Client: The target is shikimate kinase from Selenomonadaceae. Where does my 80-residue minibinder sit on it?

Target sequence: MKNVVLIGFMGTGKTSTGRALAQRLGRAFVDLDRMIEEEAGRSIPEIFASEGEAAFRALEREAVRRTAKRRALVISTGGGTVKDAANVALLKENGAIICLTASVDVVLARTAHVGDRPVLDAKDAGDRRQAVADLMAERRELYDVADYSVDTSDLSPLQVVDDIAGYLKREGVFRA

Starting binder: MLTRREYEALKKLLKRIKNPGISLEEKLADAYIILVLAFSDYYMWKKHYPDEQPELAEEIKELIEEVRPIALELIKELRQ

Co-folded model of the target and the binder:
């Protein structure tokens, strides 16, 4: 029984969708970012700022290695996890890769803080919008490794779960 | 691959986190975006393409090093 791996740009709803999907499928849910933070004893922004890229990448690679070898998980990945081809290879070996996408406006709202808090009004909202839009455009091809994509912009988490579950059944990924 | 367009977008976010009119929470959110994406770009460049675009790679590295202490201070302030 393959894992279901959620990938996508930050702010596309991987954690909330992943938790709901895991509950629907009766599977365990794993959030790689949460695993990394628990292992490090500090938040991801703090890891990047204080310990740098090598420390974060080592934690990320180990989290992928430990998780990808398990079965029947729903796995939420960080936005950059799939940049490393070794991570992709491990995740694909026993997993279906699902990309979640969202409109620029949805991403803006979800990335205005660390977490799921609503966006606060800011003076430079237009400049932030353009910067985020450019970053999303530059990273579009990164997620081409996915087997399937769902646009979450106007869907509830349950509707996204229904879409994903339908795909998994059609492709036989669910095999009992 | 490093792109000039992505670097300029990250610089726009850096400019925002220096603006005193932006909340501490939003500054940290922007700093996090910069760190995650710029570190990822620099890591992939160093690992796979170190002979390509060395000047842009250096600019991204300098951007990372500018943001890191700002992010640490923001984290510290938000915990108080």
């Amino acid at each position: 029984m393959k894992n279901v791996v959620l990938i996508g740009f930050m702010g596309t709803g991987k954690t909330s969708t992943g938790r709901a999907l895991a509950q629907r499928l009766g599977r365990a849910f794993v959030d790689l970012d949460r695993m990394i933070e628990e292992e490090a004893g500090r938040s991801i922004p703090e890891i990047f700022a204080s310990e740098g890229e090598a420390a974060f990448r080592a934690l990320e690679r180990e989290a992928v290695r430990r998780t990808a070898k398990r079965r029947a998980l729903v796995i939420s990945t960080g936005g950059g996890t799939v940049k490393d081809a070794a991570n992709v290879a491990l995740l694909k070996e026993n997993g279906a890769i699902i990309c979640l996408t969202a409109s620029v406006d949805v991403v803006l709202a979800r990335t205005a803080h660390v977490g799921d808090r609503p966006v606060l009004d800011a003076k430079d909202a237009g400049d932030r919008r353009q910067a985020v839009a450019d970053l999303m455009a530059e990273r579009r091809e990164l997620y081409d490794v996915a087997d399937y994509s769902v646009d979450t912009s106007d869907l509830s988490p349950l509707q996204v779960v229904d879409d994903i579950a339908g795909y998994l059944k059609r492709e036989g990924v669910f095999r009992a | 691959m490093l792109t000039r367009r992505e670097y300029e977008a990250l610089k726009k976010l850096l400019k925002r986190i220096k603006n005193p009119g932006i909340s501490l929470e939003e500054k940290l959110a922007d700093a996090y975006i910069i760190l995650v994406l710029a570190f990822s770009d620099y890591y992939m460049w160093k690992k796979h393409y170190p002979d390509e675009q060395p000047e842009l790679a250096e600019e991204i590295k300098e951007l990372i090093e500018e943001v890191r202490p700002i992010a640490l201070e923001l984290i510290k302030e938000l915990r108080q």

Consultant: Binder helix 1 lies along the target from Asp124 to Arg139. Helix 2 reaches the target's Phe9, Met10, Phe48 and Lys83, while helix 3 covers its Pro45 to Ser50 stretch. Every structure and outcome here is a computed prediction, with nothing measured in a lab.

Client: What does Arg16Tyr do in helix 1?

Consultant: The prediction is essentially unchanged, so the start remains our reference, the best design so far. Tyrosine still rests against the target's Asp124 and Arg128. It removes a positive charge near Arg128 but gives up a hydrogen bond to the Asp124 backbone, and these effects may cancel.

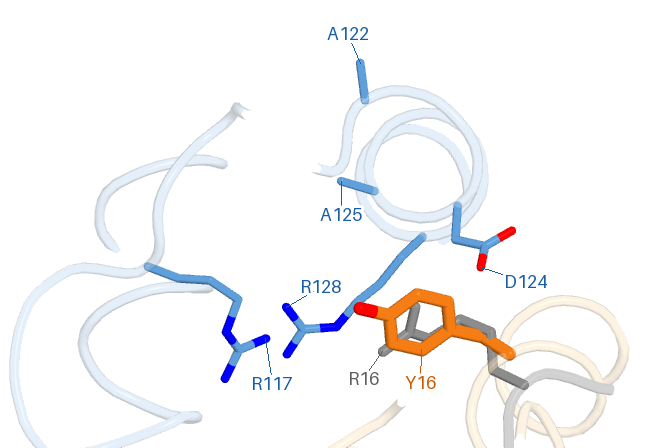
Arg16Tyr, with the old side chain gray, the new one orange, and target residues including Asp124 and Arg128 blue. The close-ups each come from a single predicted structure, whose polar contacts are dashed; the text goes by what most predictions agree on, which may be fewer bonds.

Client: And Phe39Trp, in helix 2?

Consultant: No real change is predicted, and phenylalanine stays. Both rings lie against the target's Phe48, Gly52 and Glu53, so the larger one finds no new partner.

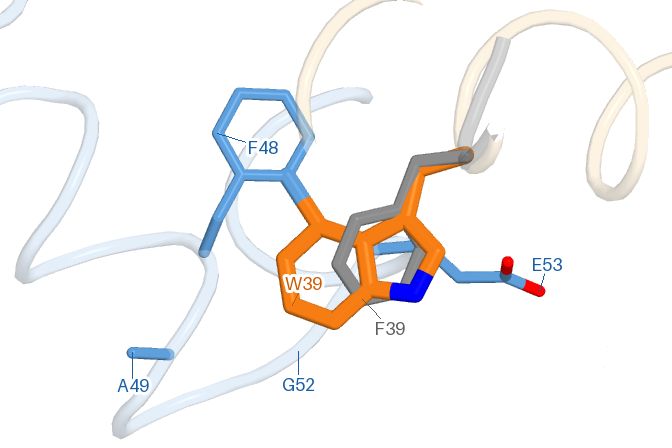
Phe39Trp beside target Phe48, Gly52 and Glu53.

Client: How does Ala71Lys fare in helix 3?

Consultant: It is a predicted loss and is dropped. Alanine only grazes the target's Ala49, and with lysine the binder cannot be placed reliably. A long, charged side chain may not fit there, but no contacts establish that.

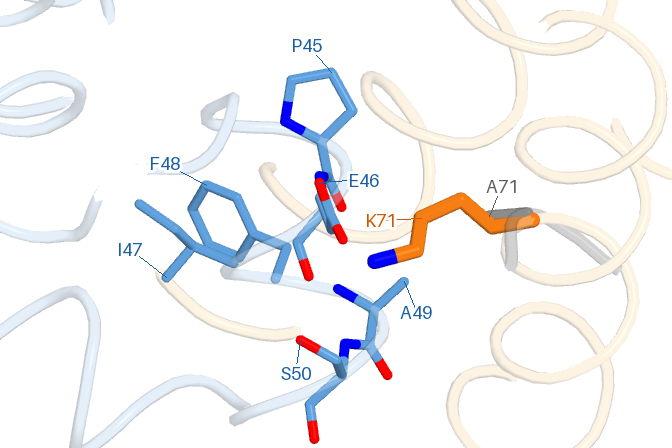
Ala71Lys laid onto the earlier design's pose, with target Pro45 through Ser50.

Client: What about Leu37Glu, in helix 2?

Consultant: The prediction stays about level, so the reference keeps leucine. It touches the target's Phe9, Met10, Leu135 and Arg139, whereas glutamate meets only Arg139, forming a salt bridge. That charge pair plausibly offsets the lost hydrophobic packing.

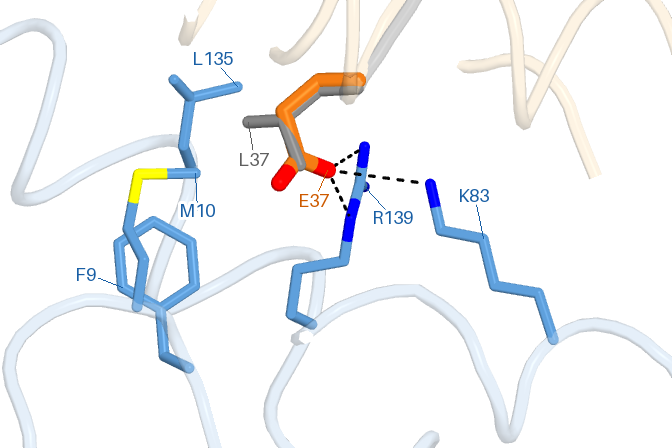
Leu37Glu among target Phe9, Met10, Leu135 and Arg139.

Client: What comes of Ile33Met on the same helix?

Consultant: A predicted gain, which makes it the new reference. Isoleucine contacts the target's Met10, and methionine adds Thr111 and Val132. Its longer, unbranched chain seems to reach further across this largely nonpolar patch.

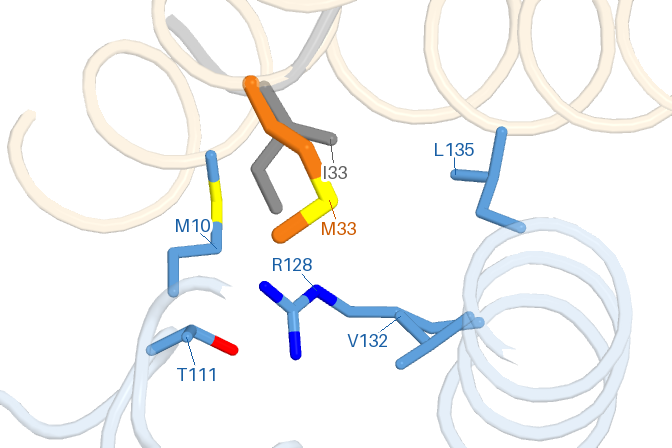
Ile33Met with target Met10, Thr111 and Val132.

Client: And Leu10Phe, in helix 1?

Consultant: This edit brings a predicted gain and is carried forward. Either side chain rests on the target's Leu135, so the contacts alone don't explain it. The ring may cover that leucine more fully.

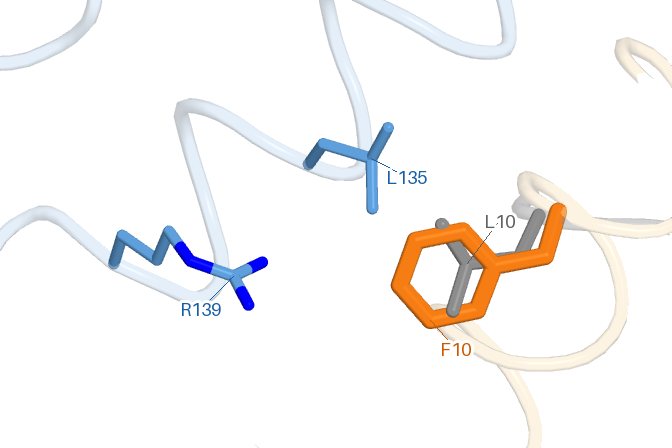
Leu10Phe near target Leu135 and Arg139.

Client: How about Leu13Gly, a turn further along?

Consultant: The predicted loss is large, so leucine stays. It lies against the target's Arg128 and Ala131, while the glycine variant has no dependable placement. Glycine removes that packing surface and probably destabilizes the helix too.

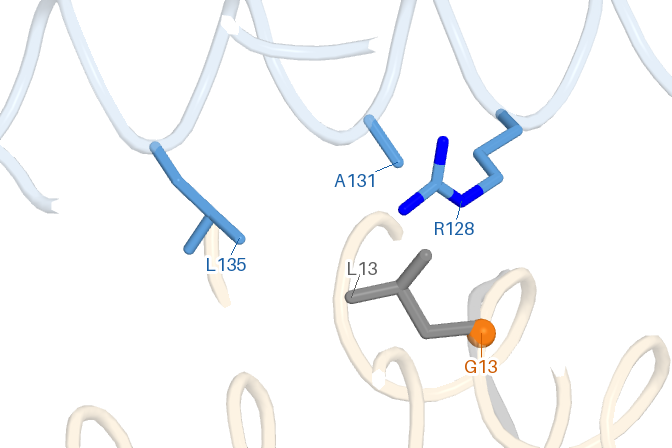
Leu13Gly facing target Arg128, Ala131 and Leu135.

Client: What happens with Asp30Leu, in helix 2?

Consultant: It gives a large predicted loss and is set aside. Aspartate forms a salt bridge with the target's Arg128, which leucine merely brushes. New bridges appear, from binder Glu26 to target Arg128 and binder Arg16 to target Asp124, but apparently cannot replace a negative charge at this spot.

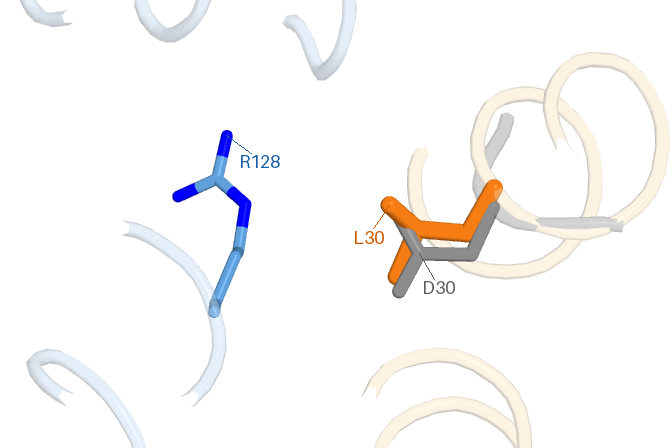
Asp30Leu next to target Arg128.

Client: What does Arg16Tyr do on the current reference?

Consultant: Here it is a predicted gain and joins the reference. Arginine now contacts only the target's Arg128, with like charges close together. Tyrosine spreads over target Ala122, Asp124, Ala125 and Arg128, and binder Asn19 gains a hydrogen bond to the target's Lys123 backbone, though some helix 2 contacts go. Arginine no longer has a bond to Asp124 to give up, which may be why this trial differs from the first.

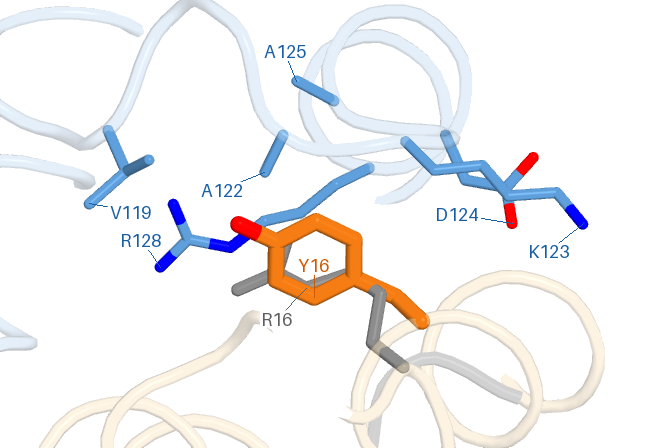
Arg16Tyr with target Ala122, Lys123, Asp124, Ala125 and Arg128.

Client: And Arg68Glu, in helix 3?

Consultant: That is a predicted loss, so arginine remains. It donates hydrogen bonds to the target's backbone at Ala49 and Ser50. Glutamate cannot donate them and only skims target Phe48 and Ala49. Its negative charge likely sits poorly beside those backbone oxygens.

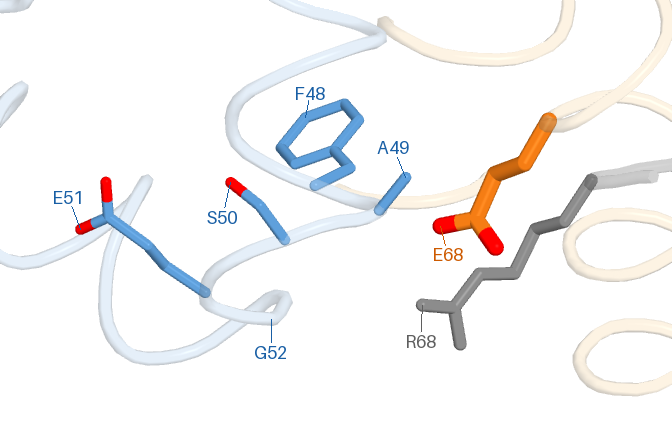
Arg68Glu beside target Phe48, Ala49 and Ser50.

Client: How does Arg5Val fare, early in helix 1?

Consultant: It enters the reference with a predicted gain. Valine keeps arginine's packing against the target's Asp134 and Glu138 but loses the salt bridge to Glu138. A like-charge approach between binder Glu6 and target Glu138 also disappears. That relief may help, though the contacts give no clear explanation.

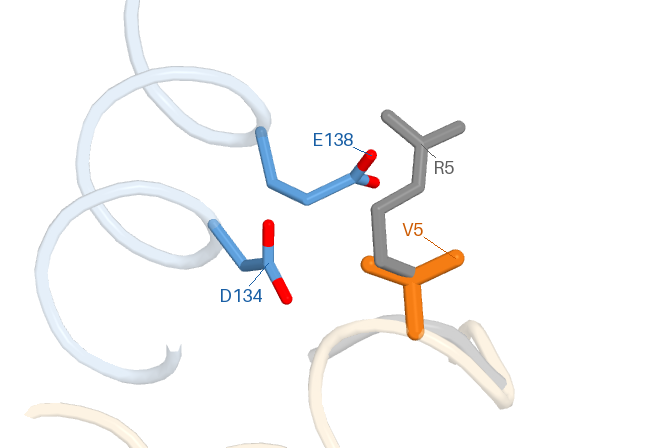
Arg5Val with target Asp134 and Glu138.

Client: What about Lys15Glu, near the other end of that helix?

Consultant: A loss is predicted, and lysine is kept. It forms a salt bridge with the target's Asp124, whereas glutamate holds no lasting contact and is presumably repelled. Binder Lys12 also loses touch with target Asp127.

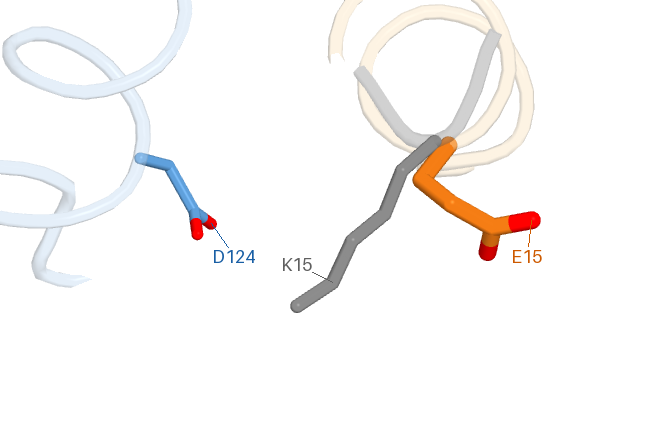
Lys15Glu near target Asp124.

Client: How does Ala9Met turn out, in the middle of helix 1?

Consultant: It comes out as a large predicted loss, so alanine stays. That small side chain nestles against the target's Ala131 and Leu135, and with methionine the binder's position becomes uncertain. The two helices probably pass too closely here to admit a long side chain.

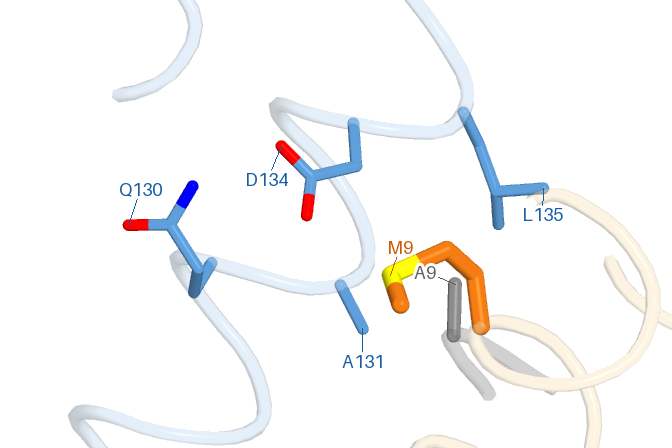
Ala9Met facing target Gln130, Ala131, Asp134 and Leu135.

Client: And Ile22Ala, in the loop after helix 1?

Consultant: It is predicted to be about neutral, so the reference stands. Isoleucine just brushes the target's Ala122, and alanine its Leu120, suggesting that this position contributes little.

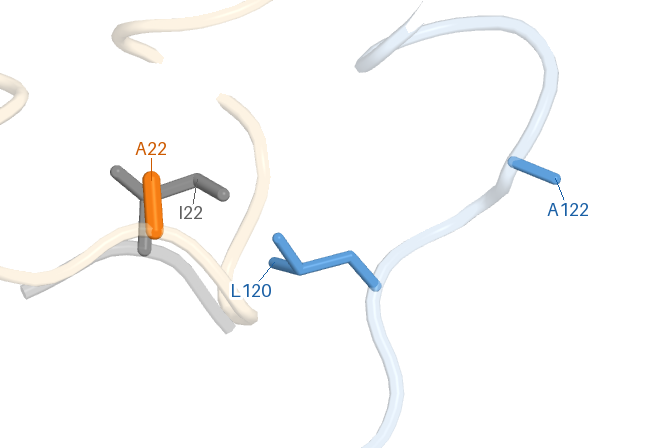
Ile22Ala near target Leu120 and Ala122.

Client: What does Tyr32Lys do in helix 2?

Consultant: The prediction hardly moves, and tyrosine is retained. Its ring covers the target's Ile44, Pro45 and Phe48, while lysine reaches only Pro45. Binder Arg68 also loses its hydrogen bond to the target's Ser50 backbone. The contacts don't explain why this costs so little.

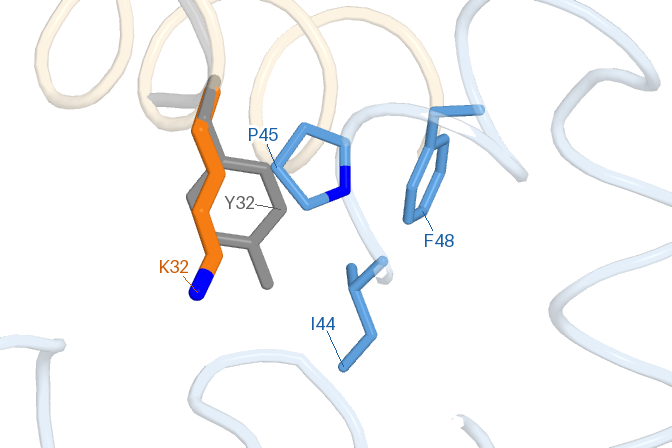
Tyr32Lys with target Ile44, Pro45 and Phe48.

Client: And Arg68Lys, in helix 3?

Consultant: Neither a gain nor a loss is predicted, so the reference keeps arginine. Lysine leans on the target's Ala49 without arginine's hydrogen bonds to the backbone there and at Ser50. Since lysine is tolerated and glutamate is not, the charge at this position may matter more than those particular bonds.

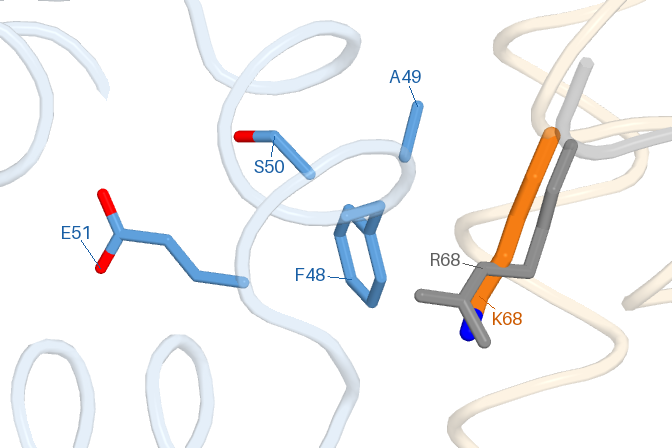
Arg68Lys beside target Phe48, Ala49, Ser50 and Glu51.

Client: Which design is best overall?

Consultant: The one carrying Arg5Val + Leu10Phe + Arg16Tyr + Ile33Met. It shows a large predicted gain over the start, and its interface is modelled with confidence.

Final binder: MLTRVEYEAFKKLLKYIKNPGISLEEKLADAYMILVLAFSDYYMWKKHYPDEQPELAEEIKELIEEVRPIALELIKELRQ

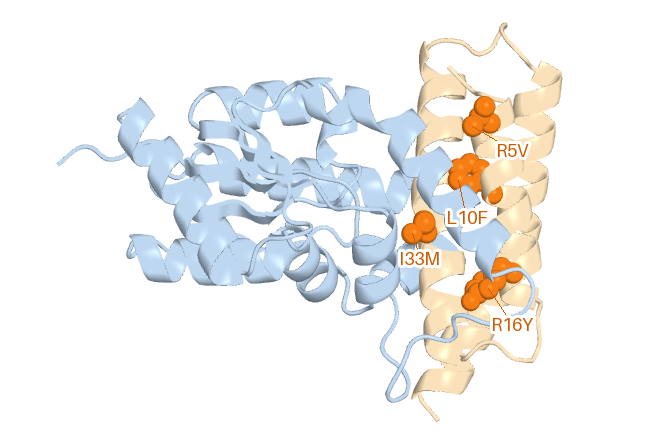
The whole final complex, with the target pale blue, the binder pale orange, and the side chains of Val5, Phe10, Tyr16 and Met33 as orange spheres.

Client: So what does this target want from a binder?

Consultant: The predictions favor a closely fitted, mostly nonpolar face on helix 1. That means a small Ala9, an aromatic Phe10 and a hydrophobic Leu13 around the target's Ala131 and Leu135, with binder Val5 at the edge. On helix 2, they favor the long, flexible Met33 reaching target Met10 and Val132. Binder Tyr16 over target Asp124 and Arg128 helps with Phe10 and Met33 in place, though it is neutral on the starting design.

Around that packing, they favor matched charges: acidic binder Asp30 at target Arg128, basic binder Lys15 at target Asp124, and arginine or lysine at binder position 68, beside target Ala49. Binder positions 22, 32, 37 and 39 each tolerate the one alternative tried, without benefit. The edits to avoid are a long side chain at 9, glycine at 13 and a nonpolar replacement for Asp30, which bring the largest predicted losses, along with charge reversal at 15 or 68 and lysine at 71.